We start with a 118-residue nanobody set against a Metallosphaera protein of the polyketide cyclase/dehydrase and lipid transport family. Nothing here is measured: every structure and outcome is a computed prediction.

Here is the target: MIRFKVSKEIENPDVVWEVVKDVTSIPNYWKGIRELRVKEISPGIYEGEVKFAFPSTSKVRLEIRENERKLLFHFLGGILKGFNEVRVGERTIESTWEVEMPLYMRPLESRNQEHFRQGTENALERMINEARTRTQG

And here is the starting binder: QWQLVESGGGLVQAGGSLRLSCTASGFAVSDYDMGWYRQTAGNEREWVAFIWSSGRIRYADSVKGRFTISRDNAKNTVYLQMNSLKPEDTAVYYCAATIYGPIATHHWGQGTPVTVSS

The predicted pose of the binder on its target:
């Protein structure tokens, strides 16, 4: 089980939320994602496939929950099973991870968790920087 | 016990109109995100029109300008006004409430069939 949380302070939560919820821009912030091919099966609910920078795929379901300001990534199978949740609060942006990889990946679990943590740190910083740019322009 | 009952489906000529109704019991339609969906044989159910509890509305591109979703809170009913109907609109139409658990799910009605003949 890969399980961790990353939290960062933010100043403009409304603008940060607009950045986070833009499904088409997700690969611009999450560089571990090479390609995201999803269809909106219901408003704010997407299903499809994610191709990672390491050559593996997962089935994915995305949920945008406006009232809670959450973007939910549900990894439904393939290389990842579990979730990543990004929540925009009044002063914080927070990503919570809980995922399993196949049993043959077990020997690399600590390395993979650190890789996911660093990727998450960088993705949140990119989203904060984009939001900062929008408020200065 | 939650129930959604669709009505108003039937046979109509191309270019015609139908109004579908979805009456809820056990919950208030104003408290939930509500939608109309449709399904043809051999295909997945697709969303058509959606009304958030806030009152915000969205339509699928294929029905914009022809279909209108509305909500009557006093009657606990959601409507779908379908105008300028095309044979491609032939489907079973379902009403649903969206339930936000760990993964979002839908509480479905039984469906009402609509056939548009040319």
């Amino acid at each position: 089980m890969i399980r961790f949380k990353v939290s960062k302070e933010i100043e403009n939560p409304d603008v940060v939320w607009e950045v986070v919820k833009d499904v088409t821009s997700i690969p611009n912030y999450w560089k571990g994602i090479r390609e995201l091919r999803v269809k909106e099966i219901s408003p704010g609910i997407y299903e499809g496939e994610v191709k990672f920078a390491f050559p593996s795929t997962s089935k994915v379901r995305l949920e945008i929950r406006e009232n809670e300001r959450k973007l939910l990534f549900h990894f439904l199978g393939g290389i990842l099973k579990g979730f990543n949740e990004v929540r925009v609060g009044e002063r914080t942006i927070e990503s919570t991870w809980e995922v399993e990889m196949p049993l043959y990946m077990r020997p690399l679990e600590s390395r993979n968790q650190e890789h996911f943590r660093q990727g998450t740190e960088n993705a949140l910083e990119r989203m904060i920087n984009e939001a900062r740019t929008r408020t200065q322009g | 016990q939650w129930q959604l009952v669709e009505s108003g489906g039937g046979l109509v000529q191309a270019g015609g109109s139908l109004r579908l109704s979805c009456t809820a019991s056990g919950f208030a339609v104003s408290d939930y995100d509500m939608g109309w969906y449709r399904q043809t044989a051999g295909n997945e159910r697709e969303w058509v029109a959606f009304i958030w509890s806030s009152g915000r509305i969205r339509y699928a591109d294929s029905v914009k300008g022809r279909f209108t979703i509305s909500r009557d809170n006093a009657k606990n009913t959601v409507y779908l006004q379908m105008n300028s109907l095309k044979p491609e609109d032939t489907a079973v139409y379902y009403c649903a409430a969206t339930i936000y658990g760990p993964i979002a799910t839908h509480h479905w009605g039984q469906g009402t069939p609509v056939t548009v003949s040319s």

Residues are numbered sequentially along each chain, without an antibody scheme. In the binder's framework, Tyr37 hydrogen-bonds to target Ser42, while Trp47 bonds to the backbone of target Glu40 and rests against Ile41, Ser42 and Pro43. From CDR2, Phe50 and Trp52 cover that same proline, and Arg58 forms a salt bridge with target Glu40. CDR3 lies against target strands bearing Arg61, Glu63, Arg65 and His74.

Each variant is compared with the parent sequence, meaning the best design so far.

## A104Q

We begin with A104Q, where the binder's alanine hydrogen-bonds through its backbone to target Arg61 and Glu63. The change seems to hurt predicted binding badly, and no reliable pose emerges. Glutamine may be too large to let the backbone approach so closely.

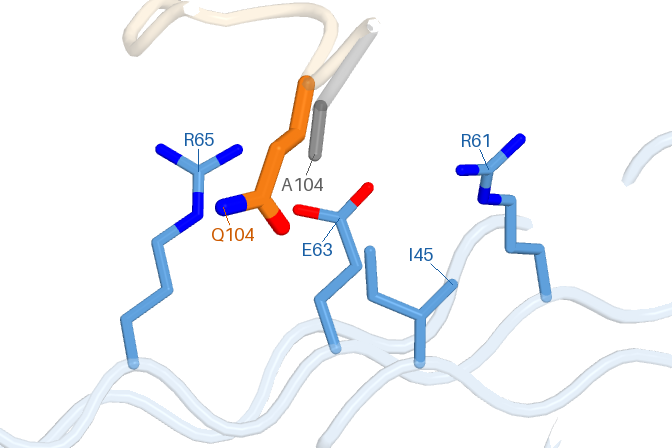
A104Q is overlaid on the parent pose, with the old side chain gray, the new one orange, and target Ile45, Arg61, Glu63 and Arg65 blue. In every panel, a dashed line is a polar contact in that particular model; the text follows the consensus of the predictions, so the two can differ.

## W52F and I103P

Binder Trp52 touches target Pro43, and binder Ile103 touches target Arg61 and His74. The W52F, I103P variant is predicted to perform far worse than the parent sequence. Its placement is uncertain; the smaller ring could cover less surface, or proline could distort CDR3.

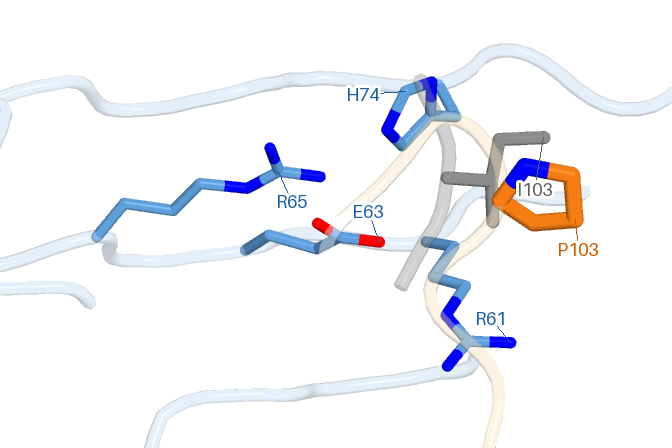
I103P is overlaid on the parent pose near target Arg61 and His74.

## R58N and A104W

R58N replaces the binder's partner for target Glu40, and A104W enlarges the residue beside target Arg61 and Glu63. The computed outcome is a greatly destabilized complex. Without a dependable structure, lost charge and added bulk are both plausible causes.

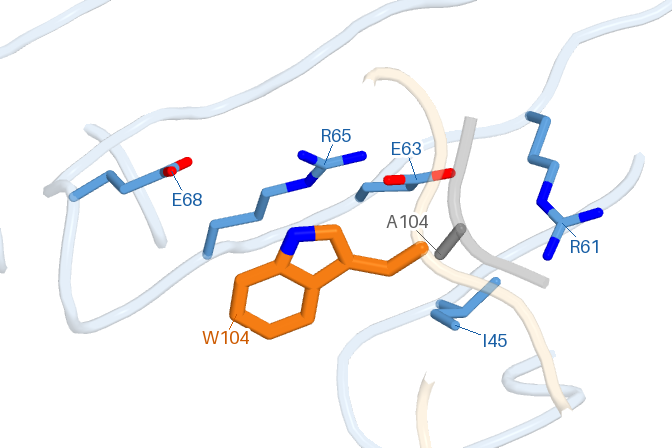
A104W is overlaid on the parent pose near target Arg61, Glu63 and Arg65.

## R58L and Y100L

Now leucine replaces both binder Arg58, paired with target Glu40, and binder Tyr100, resting on target Arg65. The modelled interaction suffers severely, with no clear pose. Leucine offers neither a charge nor an aromatic face, and either loss might matter.

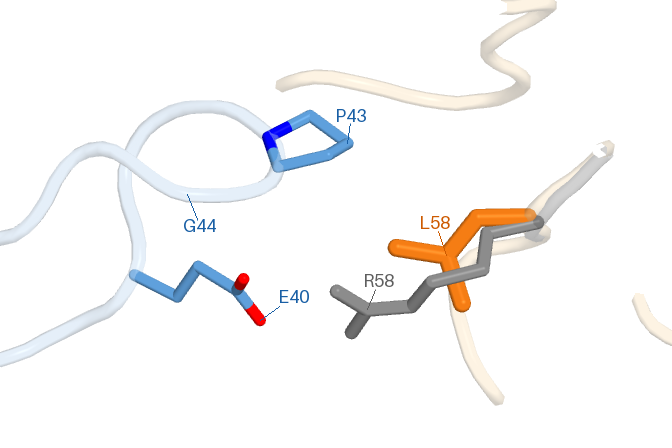
R58L is overlaid on the parent pose near target Glu40, Pro43 and Gly44.

## I103R

I103R puts a charge where the binder's isoleucine lies against target Arg61 and His74. This change favors predicted binding, and we carry it forward. The arginine rests against Arg61 alone, so the contacts do not explain the gain.

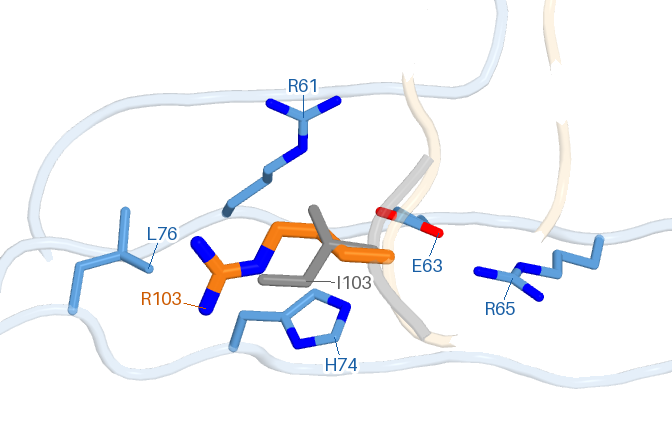
I103R is shown with target Arg61, Glu63 and His74.

## R58L and A104K

Here R58L removes a positive charge facing target Glu40, while A104K adds one beside target Arg61 and Glu63. The pair seems to hurt greatly in the prediction, leaving no trustworthy pose. The missing salt bridge or crowding by lysine could be responsible.

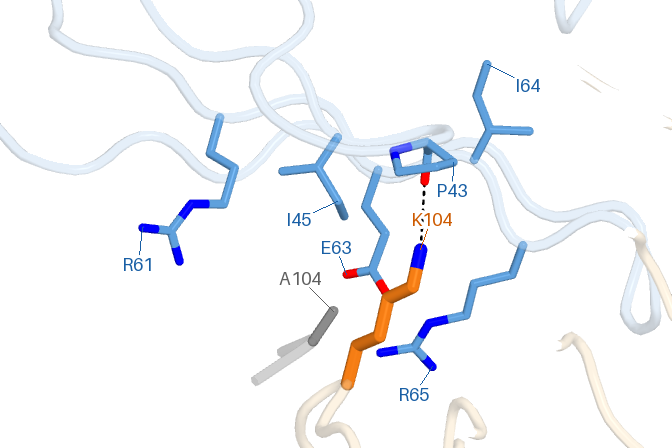
A104K is shown with target Ile45, Arg61 and Glu63.

## F50M and R58K

Binder Phe50 sits on target Pro43, and binder Arg58 pairs with target Glu40. The F50M, R58K variant is expected to bind far less well than the parent sequence, and its position is unresolved. Methionine lacks the flat ring, and lysine, though still positive, lacks arginine's reach; we cannot separate these effects.

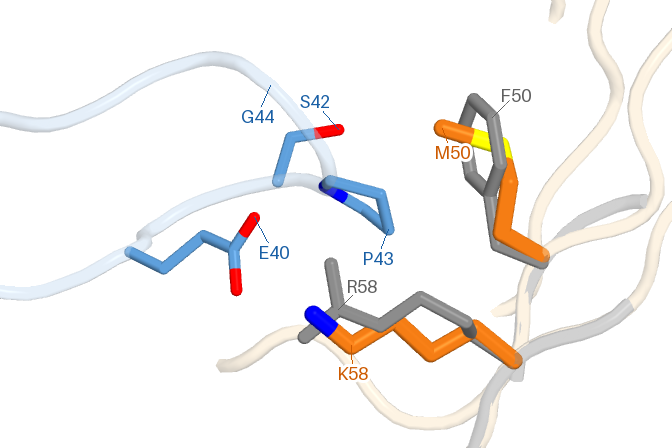
F50M and R58K are overlaid on the parent pose near target Glu40 and Pro43.

## W52R and R58K

Next, R58K, facing target Glu40, comes with W52R, which replaces another ring on target Pro43. The predicted outcome is a much less stable complex with no settled arrangement. Arginine may cover the proline poorly, although the lysine could also be the cause.

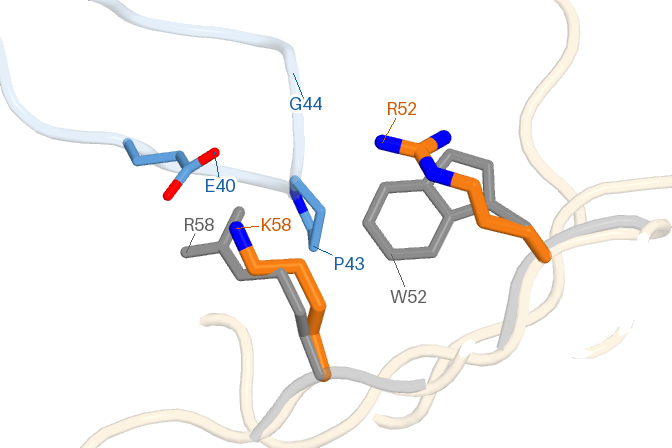
W52R and R58K are overlaid on the parent pose near target Glu40 and Pro43.

## G101K and P102F

In the parent sequence, Gly101 and Pro102 both hydrogen-bond through their backbones to target Arg65. With G101K and P102F, the modelled interaction benefits, and we keep both.

The backbone bonds survive, while binder Phe102 adds one to target His74 and settles against His74 and Phe83. That aromatic contact is a likely contributor, though neither change is tested alone.

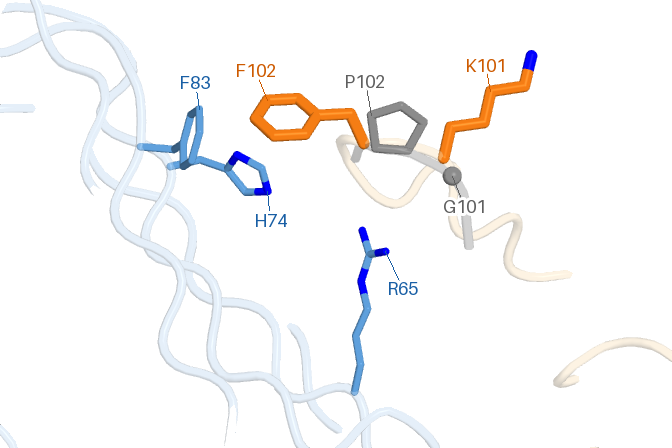
G101K and P102F are shown with target Arg65, His74 and Phe83.

## S53D and R103F

Binder Ser53 only grazes target Asn67, and binder Arg103 now touches both target Arg61 and His74. Together, S53D and R103F strongly disfavor predicted binding. With no reliable contacts to inspect, we can only suspect the new negative charge or the rigid ring.

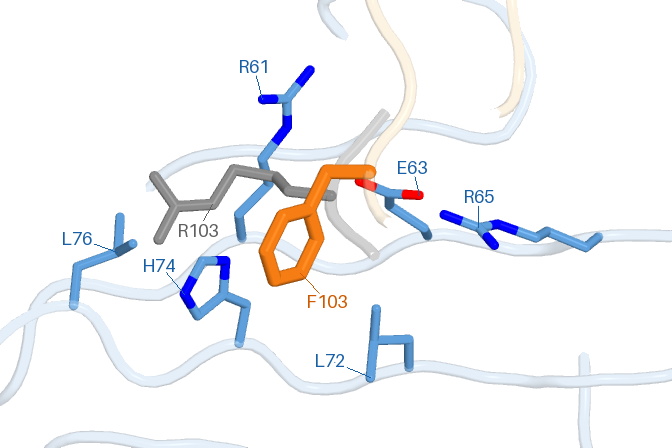
R103F is shown with target Arg61, Leu72 and His74.

## R103I

R103I restores the binder's original isoleucine where arginine meets target Arg61 and His74. The change seems to hurt computed binding sharply, and the pose becomes uncertain. Isoleucine fits here in the starting design, so its effect may depend on the surrounding loop.

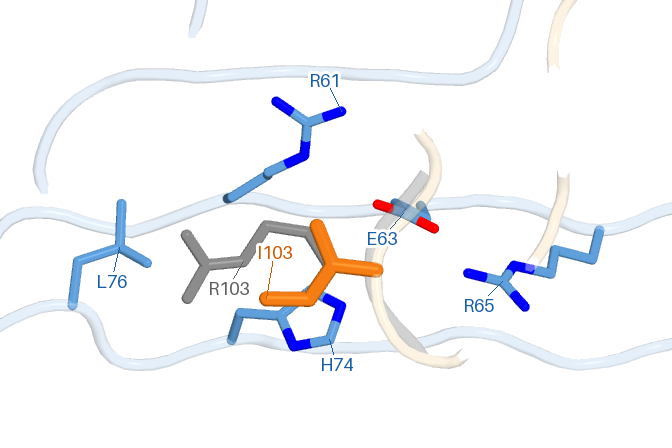
R103I is shown with target Arg61, Glu63 and His74.

## S53T

S53T adds a methyl group to the binder serine that brushes target Asn67. This variant is predicted to perform on par with the parent sequence, so serine stays. Threonine makes the same glancing contact, probably too slight to matter.

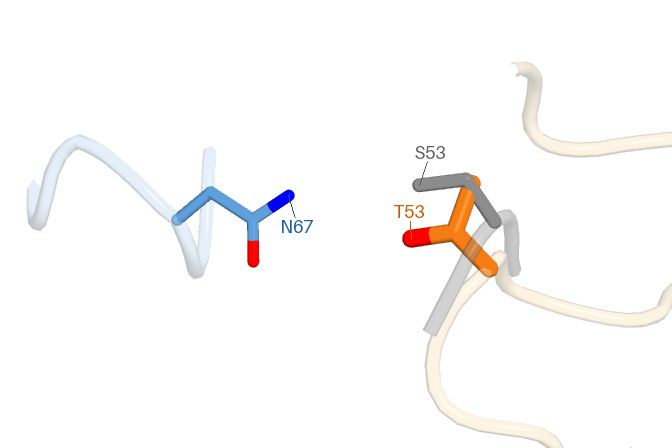
S53T is shown beside target Asn67.

## T98R and R103I

T98R replaces a binder threonine that scarcely reaches target Ile45, and R103I again replaces the arginine against target Arg61 and His74. The computed outcome is a more stable complex, and this becomes the parent sequence.

Binder Arg98 hydrogen-bonds to target Ser42 and the backbone of Pro43, and lies along Ile45. Binder Ile103 keeps the contacts with Arg61 and His74. Since R103I alone does badly in the same parent, T98R makes the difference, probably because its long side chain gives CDR3 another anchor.

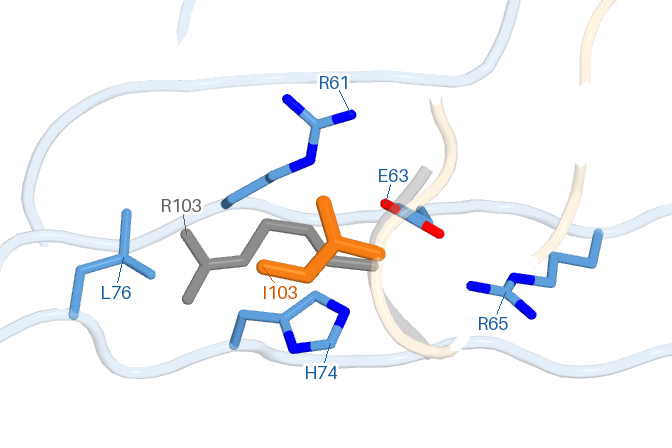
R103I is shown with target Arg61, His74 and Leu76.

## F102H

F102H swaps the binder ring lying against target His74 and Phe83 for a more polar one. The predicted interaction is essentially unaffected, and phenylalanine stays. Histidine keeps that packing and the backbone bonds to target Arg65 and His74, suggesting that either flat ring serves.

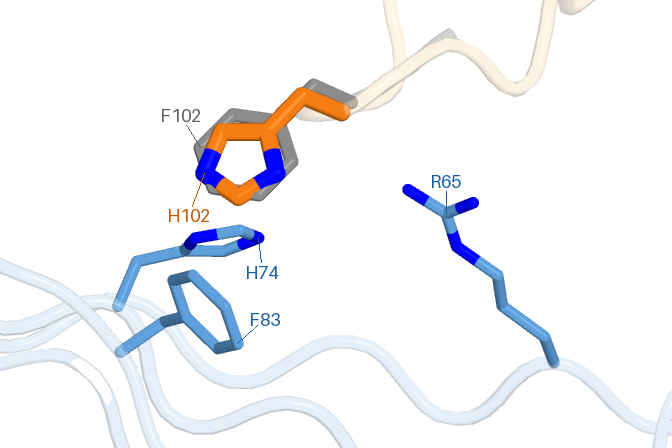
F102H is shown with target Arg65, His74 and Phe83.

## R58Y and A104E

Binder Arg58 still pairs with target Glu40, and the backbone of binder Ala104 still bonds to target Arg61 and Glu63. R58Y and A104E together heavily disfavor modelled binding, and no convincing pose remains. Tyrosine cannot form the salt bridge, and glutamate may crowd the site or repel Glu63.

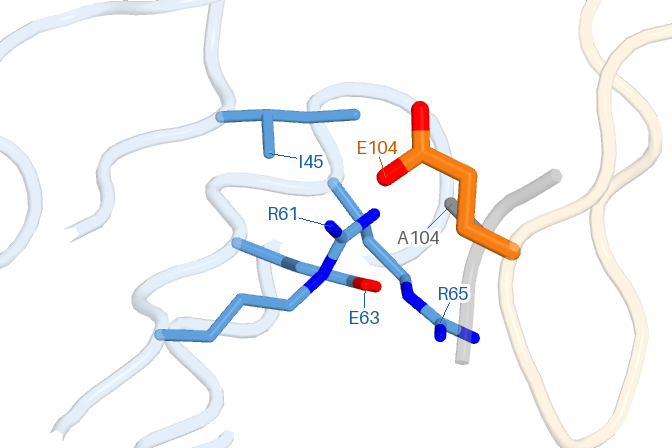
A104E is overlaid on the parent pose near target Arg61, Glu63 and Arg65.

The best design overall carries T98R, G101K and P102F, with position 103 back at isoleucine. It is predicted to bind far better than the start, with a confidently modelled interface.

Here is its sequence: QWQLVESGGGLVQAGGSLRLSCTASGFAVSDYDMGWYRQTAGNEREWVAFIWSSGRIRYADSVKGRFTISRDNAKNTVYLQMNSLKPEDTAVYYCAARIYKFIATHHWGQGTPVTVSS

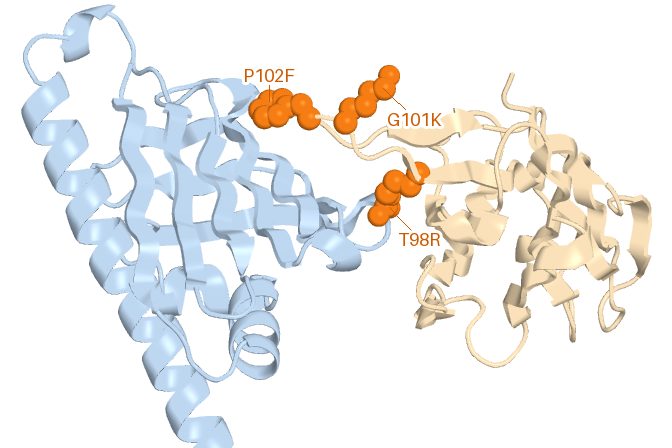
The whole final complex shows the target pale blue, the binder pale orange, and side chains that differ from the start as orange spheres.

So what does this target want? Around its Ser42 and Pro43, the predictions favor the binder's aromatic Tyr37, Trp47, Phe50 and Trp52, joined by the long hydrogen-bond donor Arg98. Binder Arg58 pairs with target Glu40, and every variant replacing it fares far worse, though always alongside another change. In the final model, binder Ser53 also bonds to target Asn67, and binder Arg56 pairs with target Glu66 despite the like charge of target Lys21 nearby.

Along the target's strands, the predictions favor backbone hydrogen bonds from binder positions 101, 102 and 104, with Tyr100 on target Arg65 and a flat ring at 102 against target His74 and Phe83. Binder position 103 takes arginine, or isoleucine when Arg98 is present. The predictions argue against enlarging Ala104 and, less directly, against giving up Arg58 or altering the rings over target Pro43.